# Fitting a minibinder to the loops and helix of FolA

This site on FolA, a dihydrofolate reductase from Thermodesulfobacteriota, poses a mixed chemical problem. Exposed loop backbone needs hydrogen-bond partners, while acidic, basic and nonpolar side chains lie close together in and around a helix. A 78-residue minibinder must accommodate them all. Every structure and outcome here is computed, not measured.

Target: MKRKIKVILVMAMTLDGKIARHSLEEVDWTGSADKKVFVDITKKAGVIIMGSKTFDTIGKVLPRRRNIVMTSNTSRVSNDENLVFSNRTPEEILNELENEGFDSAALIGGSTINGLFAGKKLIDEIYVTVVPKIFGEGLSLFSGALDMELELMDIQKIDSQAILMRYKVN

Starting binder: MPEKKEVIVKNKKGRPRKYVFERQPDGKFDVTAFEREGDDWEQLLEVGSMTADEIKEAAAARGEDIAEIVAALEELEQ

In silico complex, binder last:
């Protein structure tokens, strides 16, 4: 069944496909143009979906967007109207957002949540910035075995040393 | 017994971040986080019903030195 809400994955990664080492990282390995892409897409969507570890790493509610944190911990609560902890499935979350009138949702990781959405064929577009670093080890863009076909929509050099790639998922 | 503890830690850049932990009857914690903004603290989040382990894991994920956090949580658990 085709949903009307579009899921847009927005991530930065190393040349070897890593989104993090196991340690905490500040946003010191991506440039200002990458941050602008992230902000533009996520604010246009109005809603971001992330895993609980990604939320913990960010450590704040990203303003002017609904922050949906997927977690199995049903006792976590929030007093911020822009922060929701959810144990619903990806499909249930997307159905709720569609019923509320959202046209798109930004998927911002991490690896496990990206893999969950991808495994259910729920990702429509991928915006990925490739930075000129190699970690060798770390968390991949997706977890799990996947076999996805992509159509390249655009490539642009940003921040002098990074490449933004845009894909449509079939 | 103390129900509430305040801890100031610094991130890797030395910016101060304040946590207020409040122990609930079930042994879990309500957590409020602030960031220093001039002479004031700006609230970044407020999350209820966190375990001590969850609090420590979240702080580690941000690269914060957890020693003072551990000490504060242990005092609240006494």
């Amino acid at each position: 069944m085709k949903r009307k809400i579009k899921v847009i994955l927005v991530m930065a990664m190393t040349l070897d496909g890593k989104i993090a080492r196991h340690s905490l990282e500040e946003v010191d390995w991506t440039g200002s143009a990458d941050k602008k892409v992230f902000v533009d897409i996520t604010k246009k969507a109005g809603v971001i979906i992330m895993g609980s570890k990604t939320f913990d790493t960010i450590g704040k509610v990203l303003p002017r967007r609904r922050n949906i944190v997927m977690t199995s911990n049903t006792s976590r609560v929030s007093n911020d109207e822009n922060l929701v902890f959810s144990n619903r499935t990806p499909e249930e979350i997307l159905n709720e957002l569609e019923n509320e009138g959202f046209d798109s949702a930004a998927l911002i990781g991490g690896s496990t949540i990206n893999g969950l959405f991808a495994g259910k064929k729920l990702i429509d577009e991928i915006y990925v910035t490739v930075v000129p670093k190699i970690f060798g080890e770390g968390l991949s863009l997706f977890s799990g075995a996947l076999d996805m076909e992509l159509e390249l929509m655009d490539i642009q050099k940003i921040d002098s040393q990074a490449i933004l790639m845009r894909y449509k998922v079939n | 017994m103390p129900e509430k503890k305040e801890v100031i830690v610094k991130n890797k850049k030395g910016r101060p971040r304040k946590y207020v932990f409040e122990r609930q009857p079930d042994g879990k914690f309500d957590v409020t986080a602030f960031e220093r903004e001039g002479d004031d603290w700006e609230q970044l989040l407020e999350v209820g019903s966190m375990t001590a382990d969850e609090i420590k894991e979240a702080a580690a994920a941000r690269g914060e030195d957890i020693a003072e956090i551990v000490a504060a949580l242990e005092e609240l658990e006494q």

Each variant is built on, and compared with, the reference: the best design so far, initially the starting binder. All substitutions are in the binder.

## K to W at position 13

Binder K13 sits in a loop, with no lasting target contact. Against the reference, the tryptophan variant is predicted to be equivalent. W13 rests against target E26, but an aromatic ring probably gains little beside a carboxylate. K13 stays.

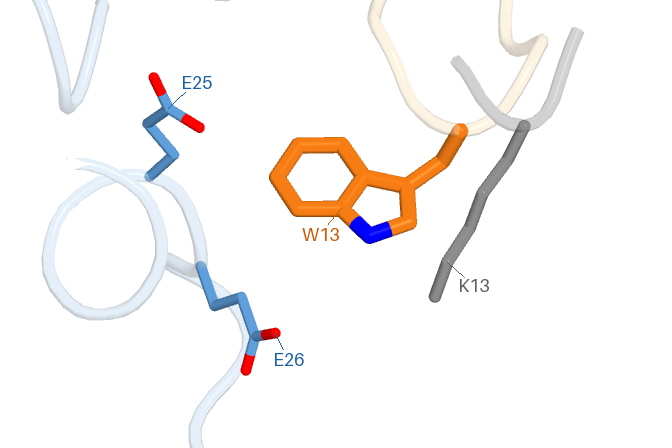
K to W at position 13 near target E25 and E26, with the old side chain gray, the new one orange and target residues blue. These views use one predicted model apiece and draw its polar contacts as dashes; some don't hold up in repeat predictions, and the text doesn't count them.

## M to F at position 50

Binder M50, on strand 4, grazes target R76. If tested, phenylalanine is expected to come out behind the reference. No reliable binding arrangement emerges, so contacts cannot explain the loss. M50 stays.

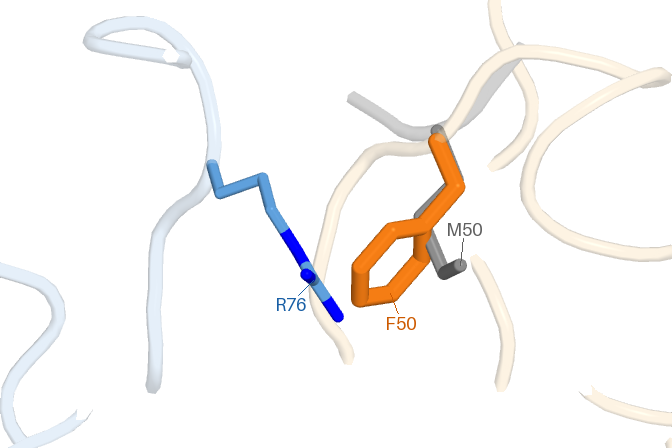
M to F at position 50, overlaid on the reference pose beside target R76.

## E to T at position 54 and R to W at position 62

In the binder's helix, E54 hydrogen-bonds to target N73, while R62 bonds to the backbone of target D56 and leans on T57. This variant is predicted to be less able to bind. Its placement is uncertain; losing two polar links may matter, but neither substitution can be singled out. Both are dropped.

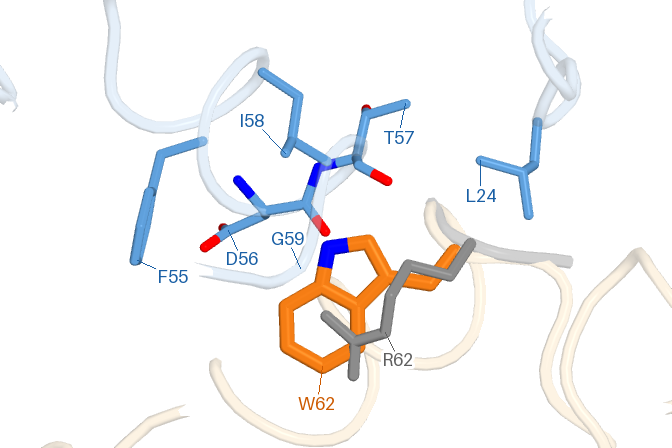
R to W at position 62, overlaid on the reference pose near target D56, T57 and G59.

## S to G at position 49

Binder S49, on strand 4, touches target S75 and hydrogen-bonds to its backbone. With glycine, the modelled grip is tighter than before. G49 bonds to S75 through its own backbone, and binder K28 now presses against S75 too. Removing the side chain may let this target loop settle closer. This variant becomes the reference.

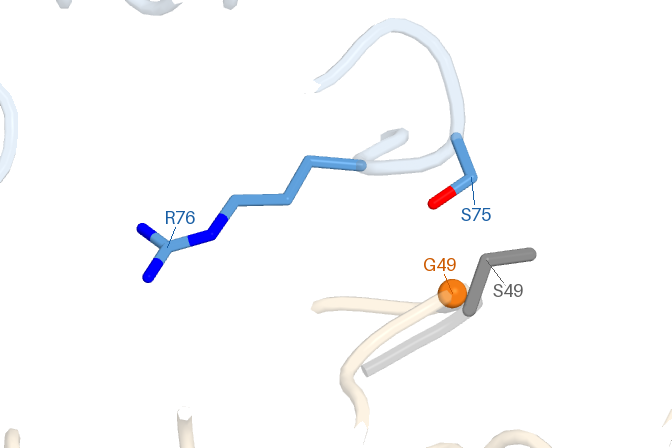
S to G at position 49, beside target S75 and R76.

## E to D at position 54 and A to G at position 58

Binder E54 bonds to target N73, and A58, one helical turn along, lies against target D56. The predicted grip tightens. D54 forms a salt bridge with target R76, despite the nearby negative charge of D56, which G58 only brushes. Binder K28 gains a hydrogen bond to target N73, and binder E57 a salt bridge with target K53. The smaller residues may together allow better charge pairing. Both enter the reference.

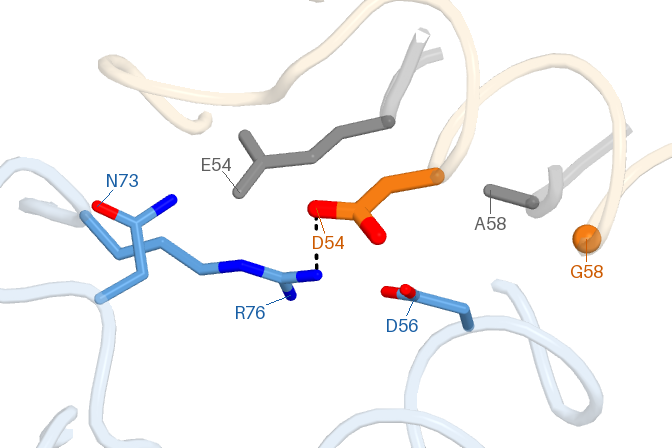
E to D at position 54 and A to G at position 58, with target D56, N73 and R76.

## L to A at position 44

Binder L44, on strand 4, contacts target K60 and shares a backbone hydrogen bond with V61. Against the reference, alanine is computed to bind more strongly. Both contacts survive, and binder R17 settles against target G59. Backbone pairing needs no large side chain, so leucine's bulk may hinder the fit. A44 is carried forward.

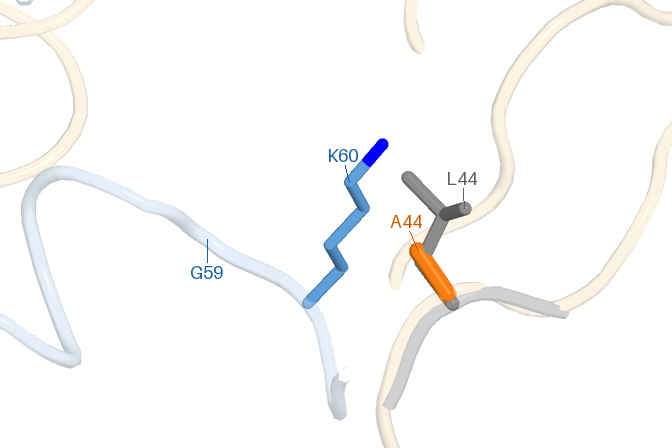
L to A at position 44, beside target G59 and K60.

## L to Y at position 45

Binder L45, on strand 4, nestles against target F55, G59 and K60. If tested, tyrosine is expected to trail the reference. Y45 keeps F55 and G59 but loses K60. Although contacts form elsewhere, binder K28 loses its hydrogen bonds to target N73 and S75, suggesting that the larger ring shifts the sheet. L45 stays.

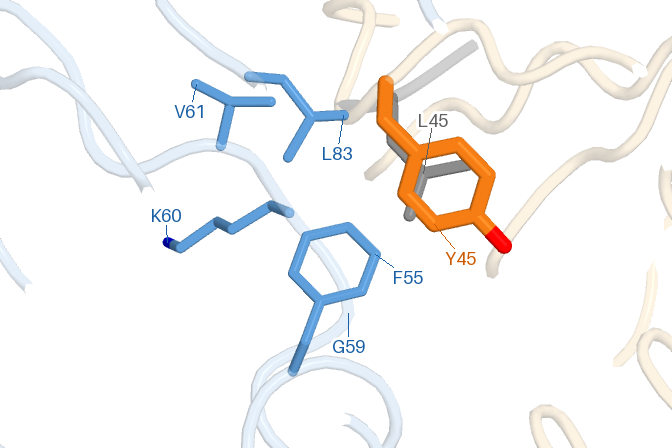
L to Y at position 45, among target F55, G59, K60, V61 and L83.

## L to Y at position 45 and A to R at position 60

Binder L45 again starts against target F55, G59 and K60, while the binder's helical A60 skims target L24. The pair is predicted to leave the binder less able to bind. R60 scarcely reaches L24, and Y45 again loses K60, so arginine apparently offers too little to offset tyrosine. Neither is kept.

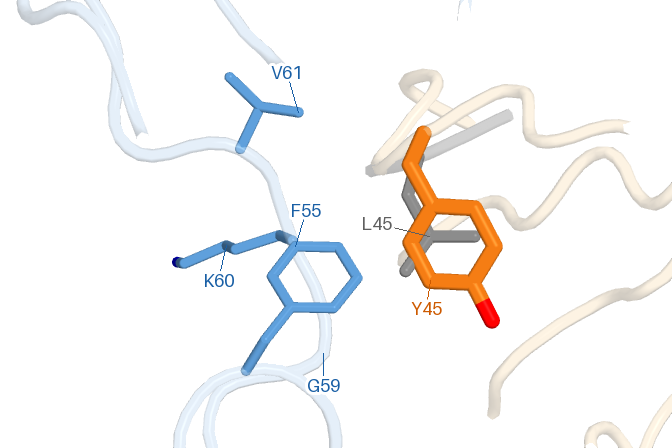
L to Y at position 45 in the paired variant, with target F55, G59, K60 and V61.

## G to K at position 48 and D to E at position 54

Binder G48, on strand 4, pairs backbones with target V77, and binder D54 bridges to target R76. The modelled grip is no tighter or looser than before. K48 keeps the backbone bond and leans on V77; E54 keeps the salt bridge and bonds to target N73. Preserving the existing polar links may explain the tolerance. The reference is unchanged.

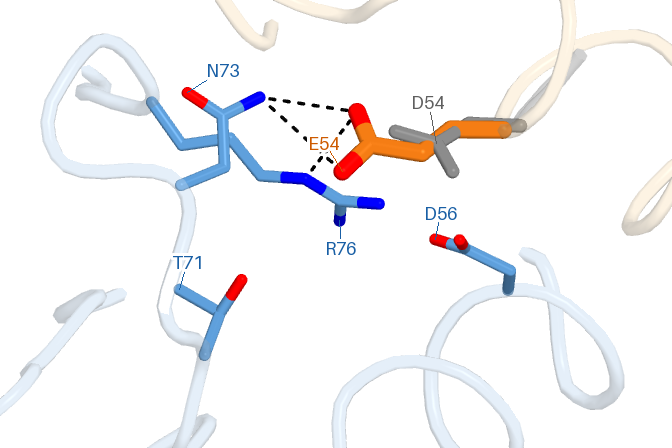
D to E at position 54, with target D56, T71, N73 and R76.

## E to D at position 57

In the binder's helix, E57 touches target L24 and forms a salt bridge with K53. With aspartate, the predicted grip loosens. D57 retains L24 but loses K53, probably because it is one methylene shorter: the charge is the same, but the reach is not. E57 stays.

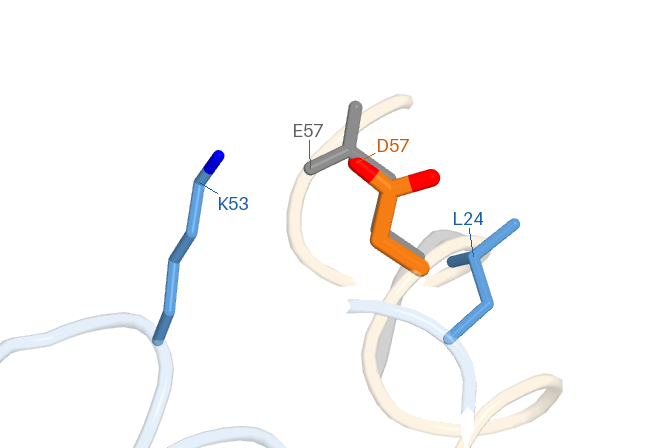
E to D at position 57, with target L24 and K53.

## N to K at position 11

Binder N11, on strand 1, has no consistent target partner. Against the reference, lysine is computed to bind more weakly. K11 only grazes target E26, binder R15 now lies near the similarly charged target K60, and binder K28 and G49 lose their bonds to target N73. The cost therefore seems indirect. N11 stays.

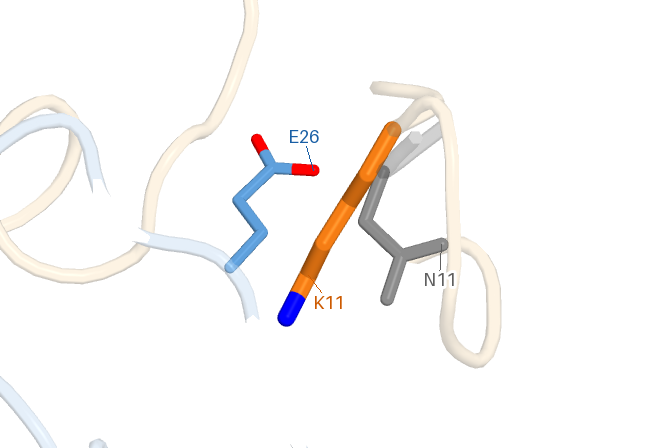
N to K at position 11, near target E26.

## D to E at position 54 and E to H at position 57

Binder D54 pairs with target R76, and binder E57 meets target L24 and K53. If tested, this variant is expected to finish level with the reference. E54 holds R76 and adds a bond to target N73. H57 lacks the salt bridge but still touches L24 and K53. That reach, or the added bond, may compensate. Neither substitution is adopted.

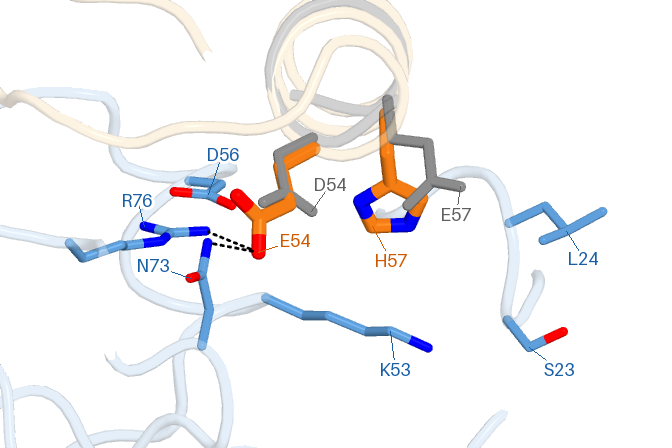
D to E at position 54 and E to H at position 57, with target L24, K53, N73 and R76.

## E to A at position 57 and A to I at position 61

Binder E57 engages target L24 and K53. Binder A61, also helical, fits against target L24 and T57 and pairs backbones with E26. The variant is predicted to be far less able to bind. A57 makes no stable contact, while I61 adds contact with target D56 but loses the E26 bond. Lost reach and added bulk may both contribute. Both substitutions are dropped.

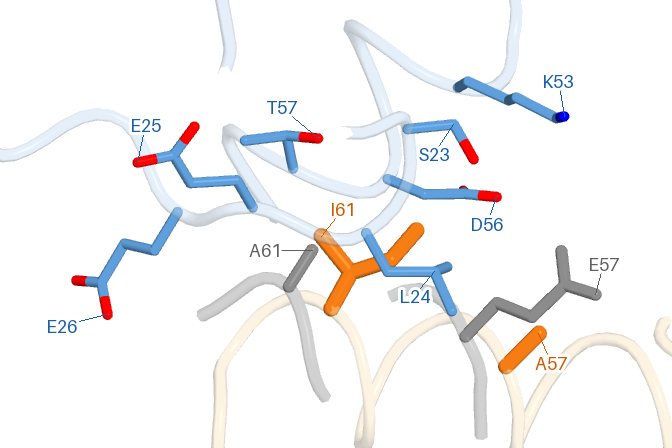
E to A at position 57 and A to I at position 61, with target L24, E26, K53, D56 and T57.

## R to W at position 15 and G to E at position 63

Binder R15, on strand 2, brushes target E26; binder G63, in a loop, has no regular partner. The modelled grip is far looser than before. No dependable complex emerges, leaving the cause unresolved. The reference stands.

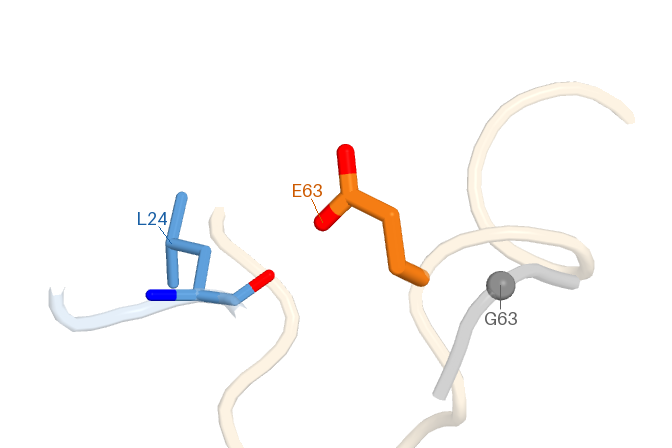
G to E at position 63, overlaid on the reference pose near target L24.

## A to V at position 44

Binder A44 touches target K60 and pairs backbones with V61. With valine, the predicted grip loosens. Both contacts persist. Binder V47 loses target F55, but that also happens in variants that tie with the reference. Since leucine also trails alanine here, excess bulk is a plausible cause. A44 stays.

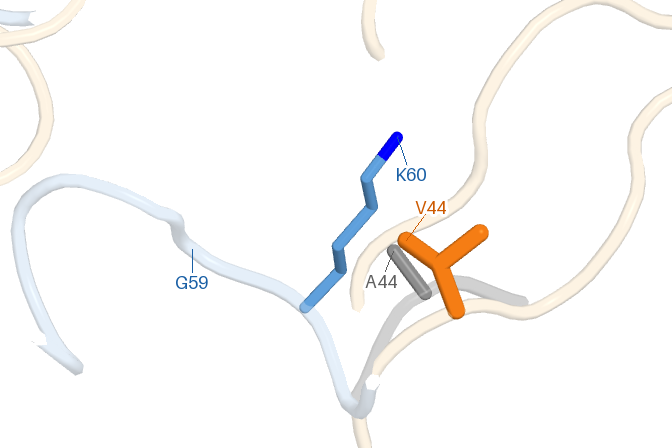
A to V at position 44, beside target G59 and K60.

## The resulting design

The best design combines L to A at position 44, S to G at position 49, E to D at position 54 and A to G at position 58. It is predicted to bind far better than the start, with a confidently modelled interface.

Final binder: MPEKKEVIVKNKKGRPRKYVFERQPDGKFDVTAFEREGDDWEQALEVGGMTADDIKEGAAARGEDIAEIVAALEELEQ

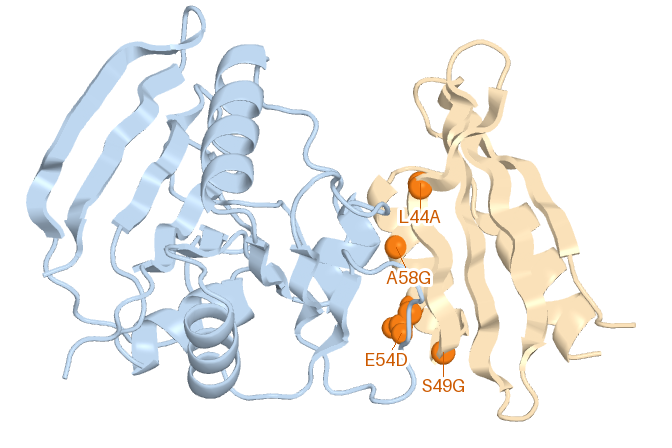
The final complex, with the target pale blue, the binder pale orange and side chains that differ from the start as orange spheres.

## What this target wants from a binder

The predictions favor a close-fitting strand 4, with backbone bonds from binder positions 44, 48 and 49 to target V61, V77 and N73. Alanine suits position 44 and glycine suits 49. Aliphatic binder residues L45 and V47 cover target F55, while binder R17 and K28 donate hydrogen bonds to the target's loops.

Along the binder's helix, they favor an acid at 54 for target R76, and a side chain at 57, such as glutamate, long enough to reach target K53. They also favor keeping the small A61 and the hydrogen-bonding R62. Glycine at 58 belongs to the preferred combination, though its separate contribution is unknown.

The predictions argue against bulk at 44, aromatic rings at 45 or 50, a shortened side chain at 57, and lysine at 11. Even binder positions with little target contact cannot be assumed free to change.